Nanobody replacements against a stress-response A/B barrel protein

A glutamate in a loop of the target lies against aromatic, polar and charged side chains of the starting binder. Nearby, the target offers a different kind of surface, where the glycines and alanines of a helix adjoin a leucine and a valine. The target is the stress-response A/B barrel domain-containing protein of Filobasidium floriforme, and the binder is a 117-residue nanobody. All structures and outcomes here come from computational predictions of the interface, not from measurements.

Target sequence: MLPRILTTAAITTTLLRQTIKKMAPVTHIVGFRFKPTVSEEDKQRLIREMVGLGKNCVKEDGKPYILSLTGGPQSSPEKAFATPHDLVFHVLFASAADRDYYLEKDQAHKKFGGETAAKLLDGENGGVVVLDFEHVLEG

Starting binder: QVQLVESGGGLVQAGDSLRLSCAASGRTSSLNWVGWFRQAPGKERERVASIFIIWDAKDYADSVKGRFTISRDNAKRTLYLQMNTLKPEDTAVYYCAATDNFVEKYWGQGTQVTVSS

Predicted starting complex, target first:
Amino acid sequence: MLPRILTTAAITTTLLRQTIKKMAPVTHIVGFRFKPTVSEEDKQRLIREMVGLGKNCVKEDGKPYILSLTGGPQSSPEKAFATPHDLVFHVLFASAADRDYYLEKDQAHKKFGGETAAKLLDGENGGVVVLDFEHVLEG
Amino acid sequence: QVQLVESGGGLVQAGDSLRLSCAASGRTSSLNWVGWFRQAPGKERERVASIFIIWDAKDYADSVKGRFTISRDNAKRTLYLQMNTLKPEDTAVYYCAATDNFVEKYWGQGTQVTVSS
């Protein structure tokens, strides 16, 4: 009785934990560093387009799926630890699946990357840094 | 923690094609920018082509647009440079380069491409 109960409960618990992890919110943090020759006008255009992804990124049903997209200029007073990135953005997804869609399928994100970001950011010198995490739901 | 090894260089005639390969090993999953550079004798090293990995966004120097194509094979961890319609001015040592999330740069040893008239 006890071994059969533990086996069934362990399988069910494992499947539930996997389901909960897949549904946990994901934060996607990205830092951008401009090429030294980029104009202020082009910097502002990149900012507007990046922030605009919050509304413009949609799935095949035409519905937005980014819960929050905010960001701005790097302003940390901790110079010894601050990265050389000019901008930092915080993107909140409801799940890892939504983050993966953003990275792999979303056409607005791809267009922003190819037509704007890749031309203005200093990729050779660390133009993009990415930090992703799934939210810890219990302490 | 990343090693890059170029291959495929050689002596070719003007108008010929050549494909360079760059095999990457080590912690390649942290790379977010890869590219090809070249340096001709007496000249500065210049970027030829690059990929921003996160967007698969490719970029080319004006002097090679329409003739060179950069590409990746993630399964083989290999970067390619297809060079078509080669000219004597393309003669150079070609270097593979990569930048990771920690802003570390990695360089290959270089491979010589010589284009004769």

Numbering is sequential along each chain and follows no antibody scheme. The glutamate is target E124, contacted by binder W33, F37, T99 and K105, while binder F52 and W55 cover the nonpolar patch around target L121 and V128. Each candidate is made from the best design so far, called the parent, and replaces it only if predicted to bind better.

Relative to the parent, F52L+K105P is predicted to bind far worse. In CDR2, leucine keeps target A118 and V128 but loses L121 and G123. In CDR3, proline gives up the lysine's salt bridge to target E124 and hydrogen bond to N125. Either loss could be responsible.

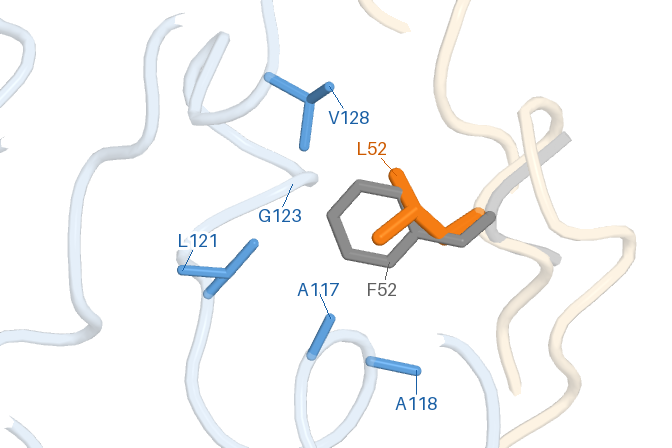
Binder F52L is shown with the old side chain in gray, the new one in orange, and target A118, L121, G123 and V128 in blue. In every panel, a dashed line is a polar contact in that particular model; the text counts only contacts that most of the models share.

The binder is changed by N101Q+K105N, and predicted binding is impaired. Binder 101, in CDR3, has little contact in either form. The likelier cause is at 105, where the shorter, neutral asparagine only grazes target E124 and N125 and cannot form a salt bridge.

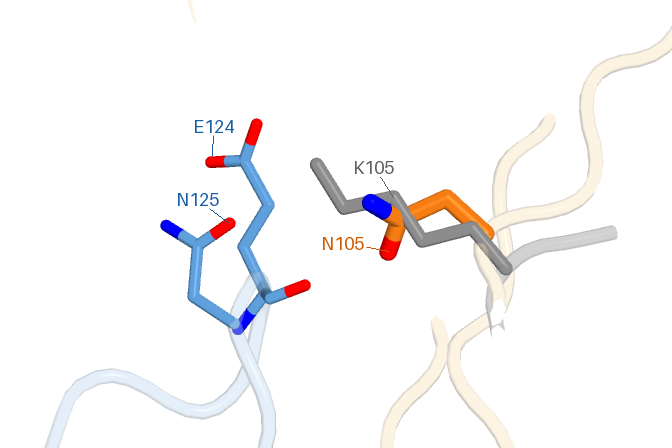
Binder K105N is shown with target E124 and N125.

The binder is altered by W33K+A57Y, and its modelled grip loosens greatly. The CDR1 tryptophan that rests on target G123 and E124 becomes a flexible, charged residue, and a CDR2 alanine near the target helix becomes bulky. The candidate cannot be placed reliably on the target, so there are no new contacts to interpret.

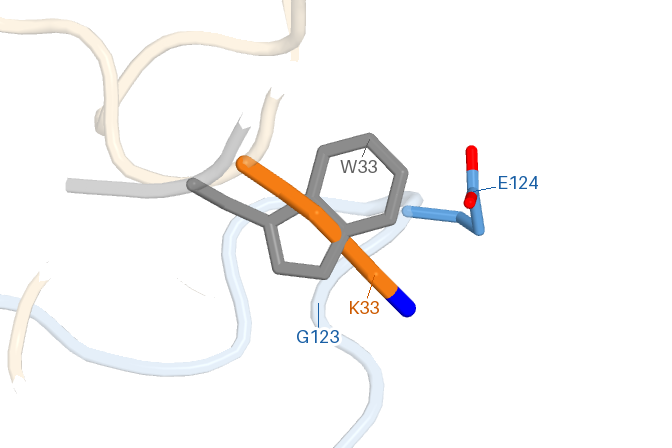
Binder W33K is shown with target G123 and E124.

In silico, the affinity of I54V+V103I is on par with the parent's. Binder 54, in CDR2, goes from marginal contact to none that persists. In CDR3, isoleucine keeps the valine's contacts with target N125 and G126 and adds P84. With no net benefit, the starting design remains the parent.

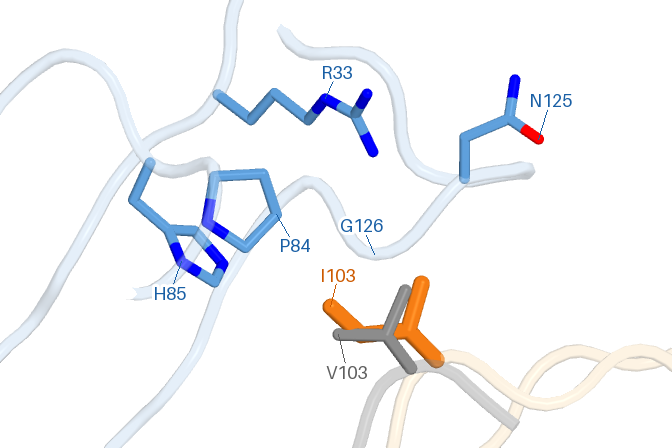
Binder V103I is shown with target P84, N125 and G126.

The prediction for I54R+T99V is a gain in binding. The long arginine reaches target V128. In CDR3, valine keeps the threonine's shape and its contact with target E124, but gives up a hydrogen bond to that residue's backbone. The added reach or the less polar packing may help, though their effects cannot be separated. Both replacements are carried forward.

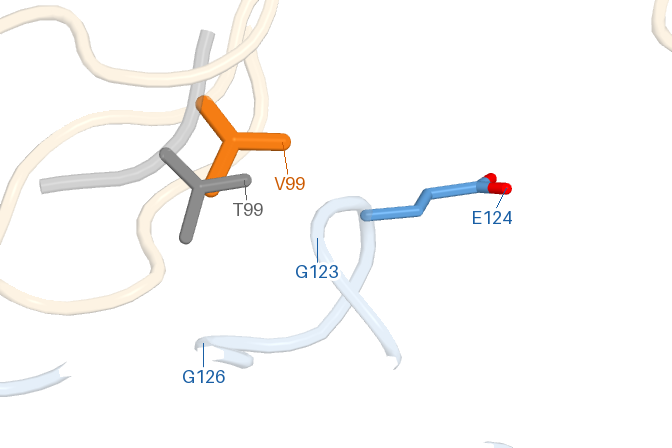
Binder T99V is shown with target G123, E124 and G126.

With R54T+V99Y, predicted binding weakens sharply. Threonine loses target V128. Tyrosine spreads across target E124, N125 and G126, while binder V103 loses target N125 and binder K105 loses its salt bridge. The large ring may be making its contacts at its neighbours' expense.

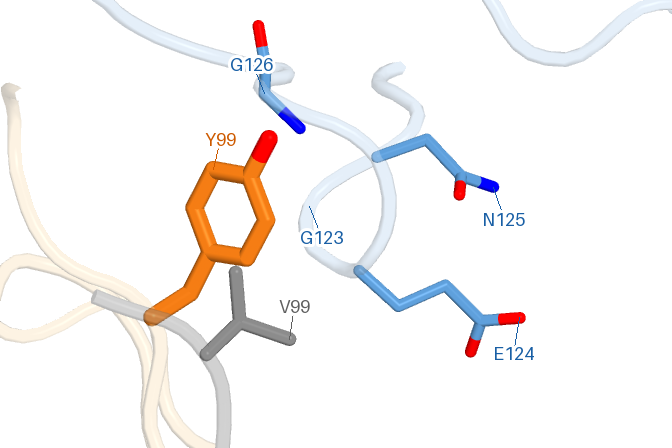
Binder V99Y is shown with target G123, E124, N125 and G126.

Relative to the parent, F52I+R54I is expected to bind worse. Binder I52 retains only target A118, letting go of L121, G123 and V128, and binder I54 merely brushes V128. Thinner coverage of the nonpolar patch is a plausible cause, even though binder W55 picks up target F32 and H109.

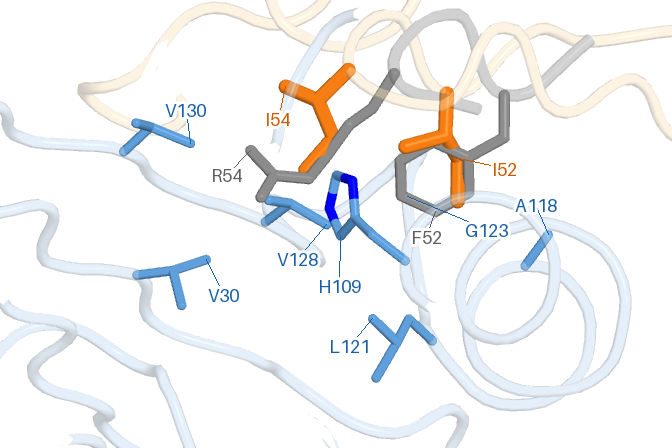
Binder F52I+R54I is shown with target A118, L121, G123, V128 and V130.

The replacements W33F+K58G enhance computed binding. Phenylalanine preserves the aromatic contact with target G123 and E124. In CDR2, glycine replaces a lysine that has no lasting contact, and its neighbours engage: binder A57 meets target G114, and binder D59 forms a salt bridge with target K35. Glycine may let the loop settle differently, although binder K105 loses its salt bridge to target E124. This candidate becomes the parent.

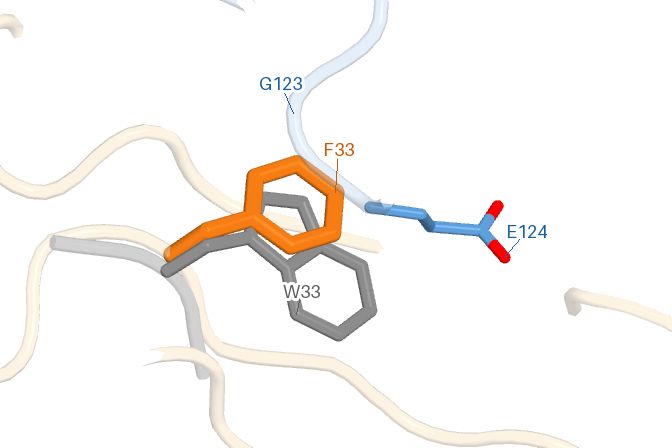
Binder W33F is shown with target G123 and E124.

Altering the binder by F33S+D59S greatly loosens its predicted grip. Binder S33 hydrogen-bonds to the backbone of target G123 but no longer covers E124. Binder S59 loses the salt bridge to target K35 and the packing against K119. A new hydrogen bond apparently does not repay the loss of a ring and a charge pair.

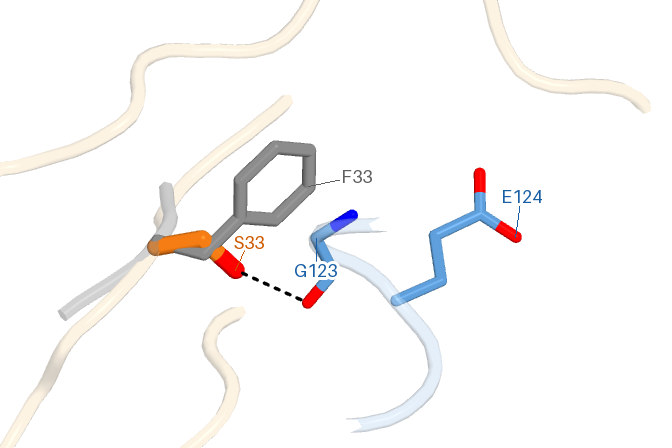
Binder F33S is shown with target G123 and E124.

In silico, the affinity of R54N+A57Y declines relative to the parent's. Asparagine loses only the arginine's faint contact with target L103, while tyrosine keeps target G114 and adds K119. These contacts do not explain the decline.

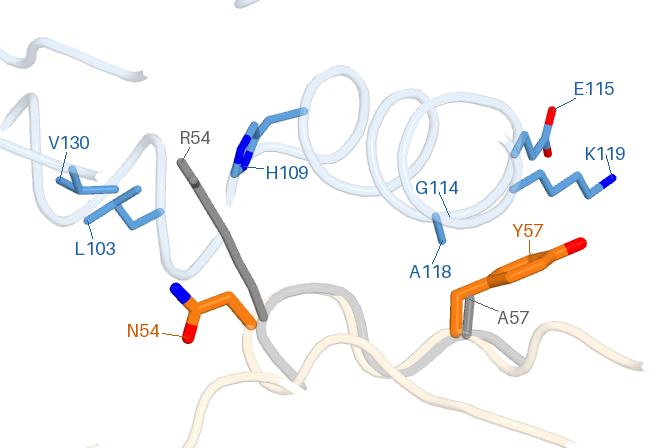
Binder R54N+A57Y is shown with target L103, G114 and K119.

The prediction for F52Y+A57S is a loss of binding. Both residues keep their packing and add hydrogen bonds to the target backbone, tyrosine at G127 and V128 and serine at G114. The contacts alone give no reason for the loss. One possibility is that burying the new hydroxyl groups costs more in lost hydration than their bonds return.

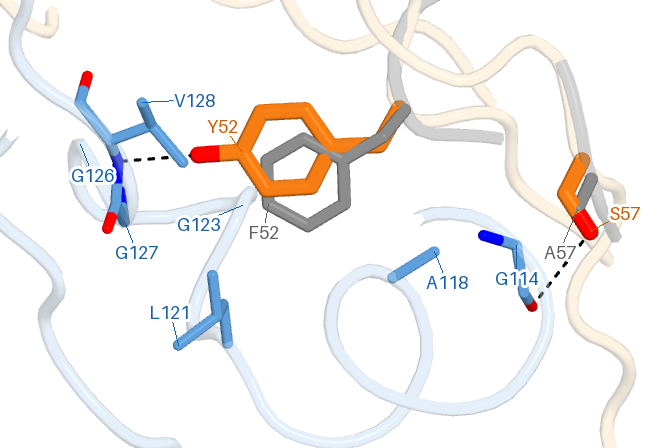
Binder F52Y+A57S is shown with target G114, L121, G127 and V128.

With F33T+W55Y, modelled binding weakens greatly. Threonine, like serine before it, bonds to the backbone of target G123 but leaves E124, which binder F37 also loses. Tyrosine stays on the target helix but lacks the tryptophan's reach to L121 and V128. A new salt bridge from binder R47 to target E124 does not appear to offset the lost aromatic packing.

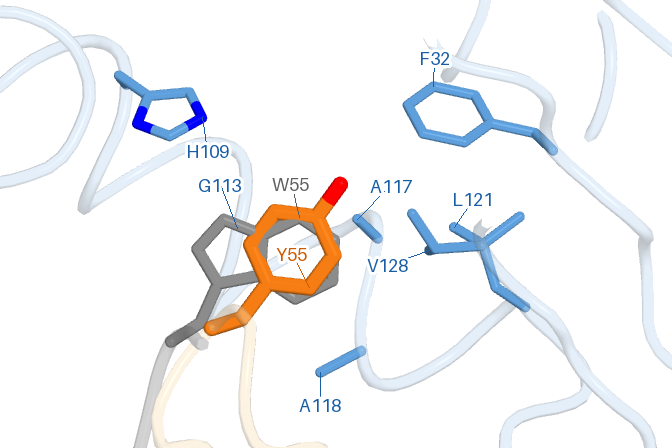
Binder W55Y is shown with target G113, A117, A118, L121 and V128.

Relative to the parent, V99N+V103S is predicted to bind worse. Asparagine adds hydrogen bonds to the backbone of target G123 and E124, but serine gives up the valine's packing against target N125 and G126. Binder A57 also loses target G114. This stretch of CDR3 may be better served by nonpolar contact than by extra polar groups.

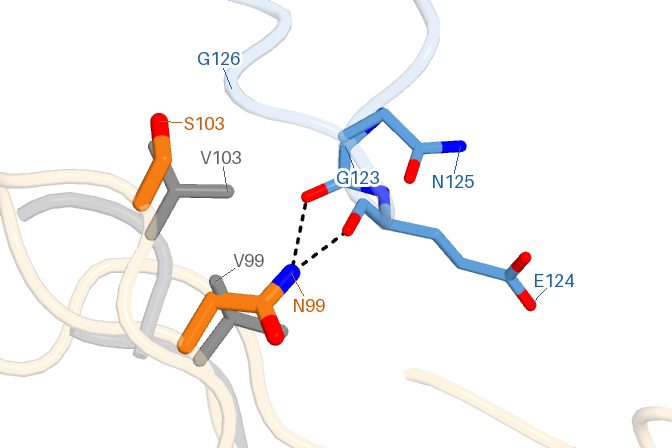
Binder V99N+V103S is shown with target G123, E124, N125 and G126.

The binder is changed by W55H+D59Q, and a severe impairment of binding is predicted. Histidine is smaller and more polar than the tryptophan that spans the nonpolar patch, and glutamine lacks the charge that pairs with target K35. No dependable bound arrangement emerges, so this reading rests on the parent's contacts alone.

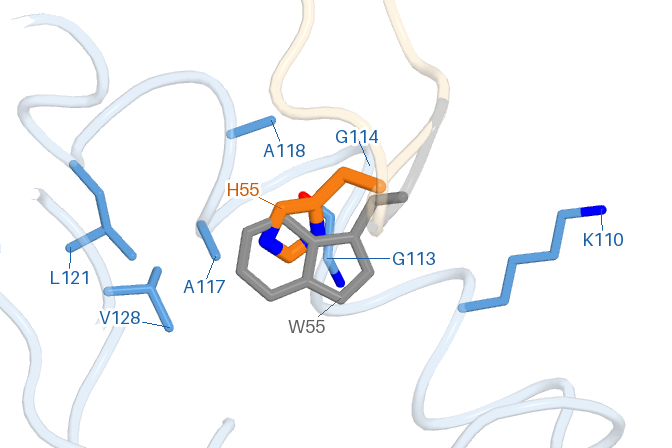
Binder W55H, laid onto the parent's pose, is shown with target G113, A117, A118, L121 and V128.

The binder is altered by F33W+F52I, and its modelled grip tightens. The restored tryptophan lies against target G123 and E124, and binder K105 regains its salt bridge to E124 while losing a hydrogen bond to N125. Binder W55 gains target F32. Isoleucine now holds target L121, G123 and V128, the very contacts it lacks in F52I+R54I, which suggests that its fit depends on the surrounding binder residues. This candidate becomes the parent.

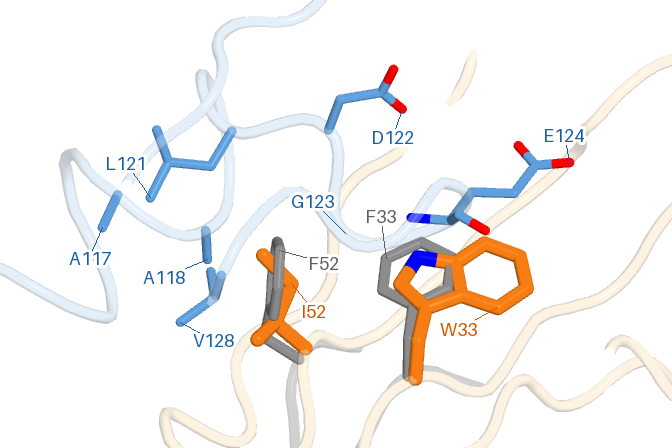
Binder F33W+F52I is shown with target L121, G123, E124 and V128.

In silico, the affinity of W55Y+G58M falls far below the parent's. Tyrosine again stays on the helix, losing target F32, L121 and V128 along with the hydrogen bond to H109. Methionine loses the hydrogen bond that the glycine's backbone makes to target K119. Both changes plausibly contribute.

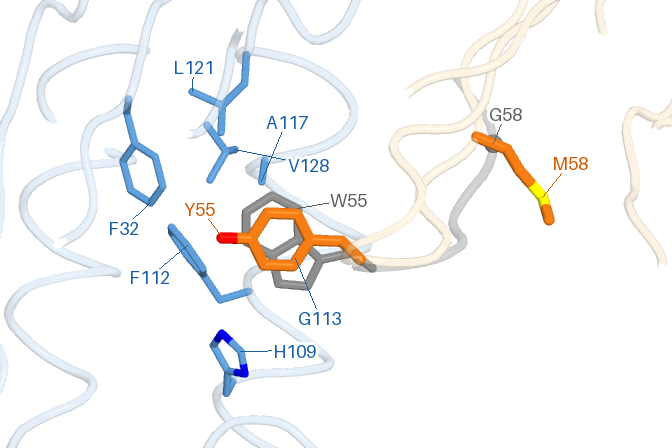
Binder W55Y+G58M is shown with target F32, H109, G113, A117, L121 and V128.

The prediction for N32R+A57G is a large loss of binding. In CDR1, arginine gains a hydrogen bond to the backbone of target V128, while glycine loses the alanine's packing against target G114. These modest changes hardly explain so large an effect, though adjacent glycines at binder 57 and 58 might leave CDR2 too flexible.

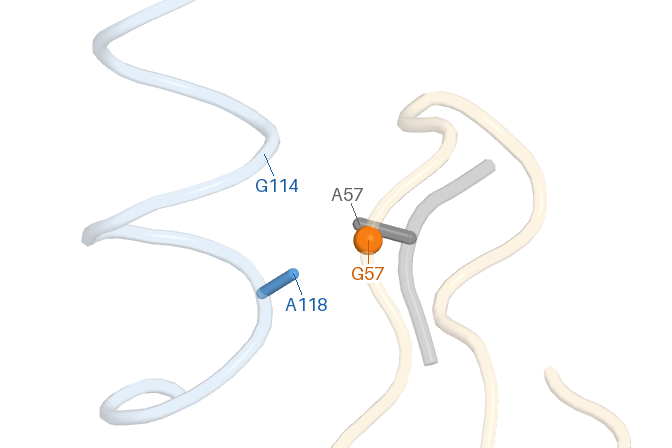
Binder A57G is shown with target G114 and A118.

With I52L+G58Y, predicted binding weakens sharply. Leucine, the same size as isoleucine but branched differently, meets target A118 instead of L121, G123 and V128. Tyrosine makes no lasting contact and forfeits the backbone hydrogen bond to target K119, and binder A57 leaves target G114. Together these suggest a less well seated CDR2.

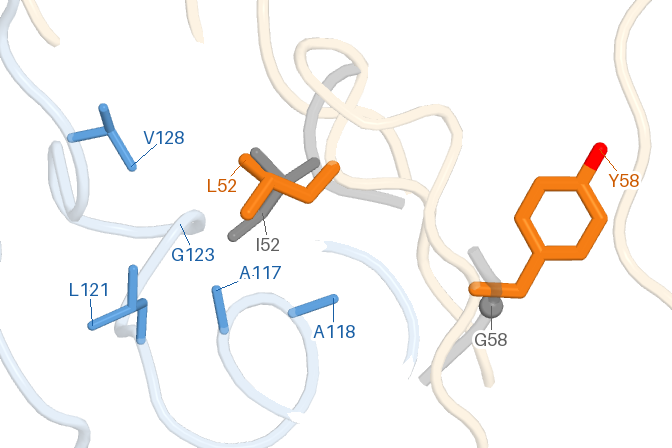
Binder I52L+G58Y is shown with target A118, L121, G123 and V128.

The best design overall is the one produced by F33W+F52I. It differs from the start by F52I+I54R+K58G+T99V, since position 33 has returned to tryptophan. It is predicted to bind far better than the starting binder, and its interface is modelled with confidence.

Final binder: QVQLVESGGGLVQAGDSLRLSCAASGRTSSLNWVGWFRQAPGKERERVASIIIRWDAGDYADSVKGRFTISRDNAKRTLYLQMNTLKPEDTAVYYCAAVDNFVEKYWGQGTQVTVSS

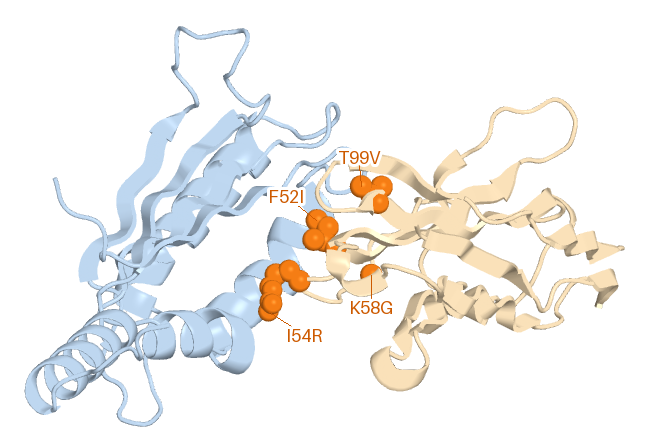
The whole final complex is shown with the target in pale blue, the binder in pale orange, and the side chains of F52I+I54R+K58G+T99V as orange spheres.

Because every candidate pairs its replacements, preferences at single positions are inferences. On the nonpolar patch, the predictions favor tryptophan at binder 55, which spans target F32, G113, A117, L121 and V128 and hydrogen-bonds to H109. Beside it, they favor a hydrophobic residue at binder 52 that reaches target L121, G123 and V128, either phenylalanine or, in a suitable setting, isoleucine. Further along CDR2, they favor alanine at 57 against target G114, glycine at 58 with its backbone bonded to target K119, and aspartate at 59 opposite target K35. Binder R54 ends up bonded to the backbone of target L103, but its partners vary and its role is less certain.

Around target E124, the predictions favor aromatic residues at binder 33 and framework position 37, a compact valine at 99, and lysine at 105 for the salt bridge. Valine or isoleucine at binder 103 covers target N125 and G126. The predictions disfavor candidates with smaller rings at binder 55, leucine at 52, bulky residues at 57, 58 or 99, or neutral replacements at 59 or 105. They also disfavor trading packing for small polar side chains at binder 33 or 103, even when the candidate gains hydrogen bonds.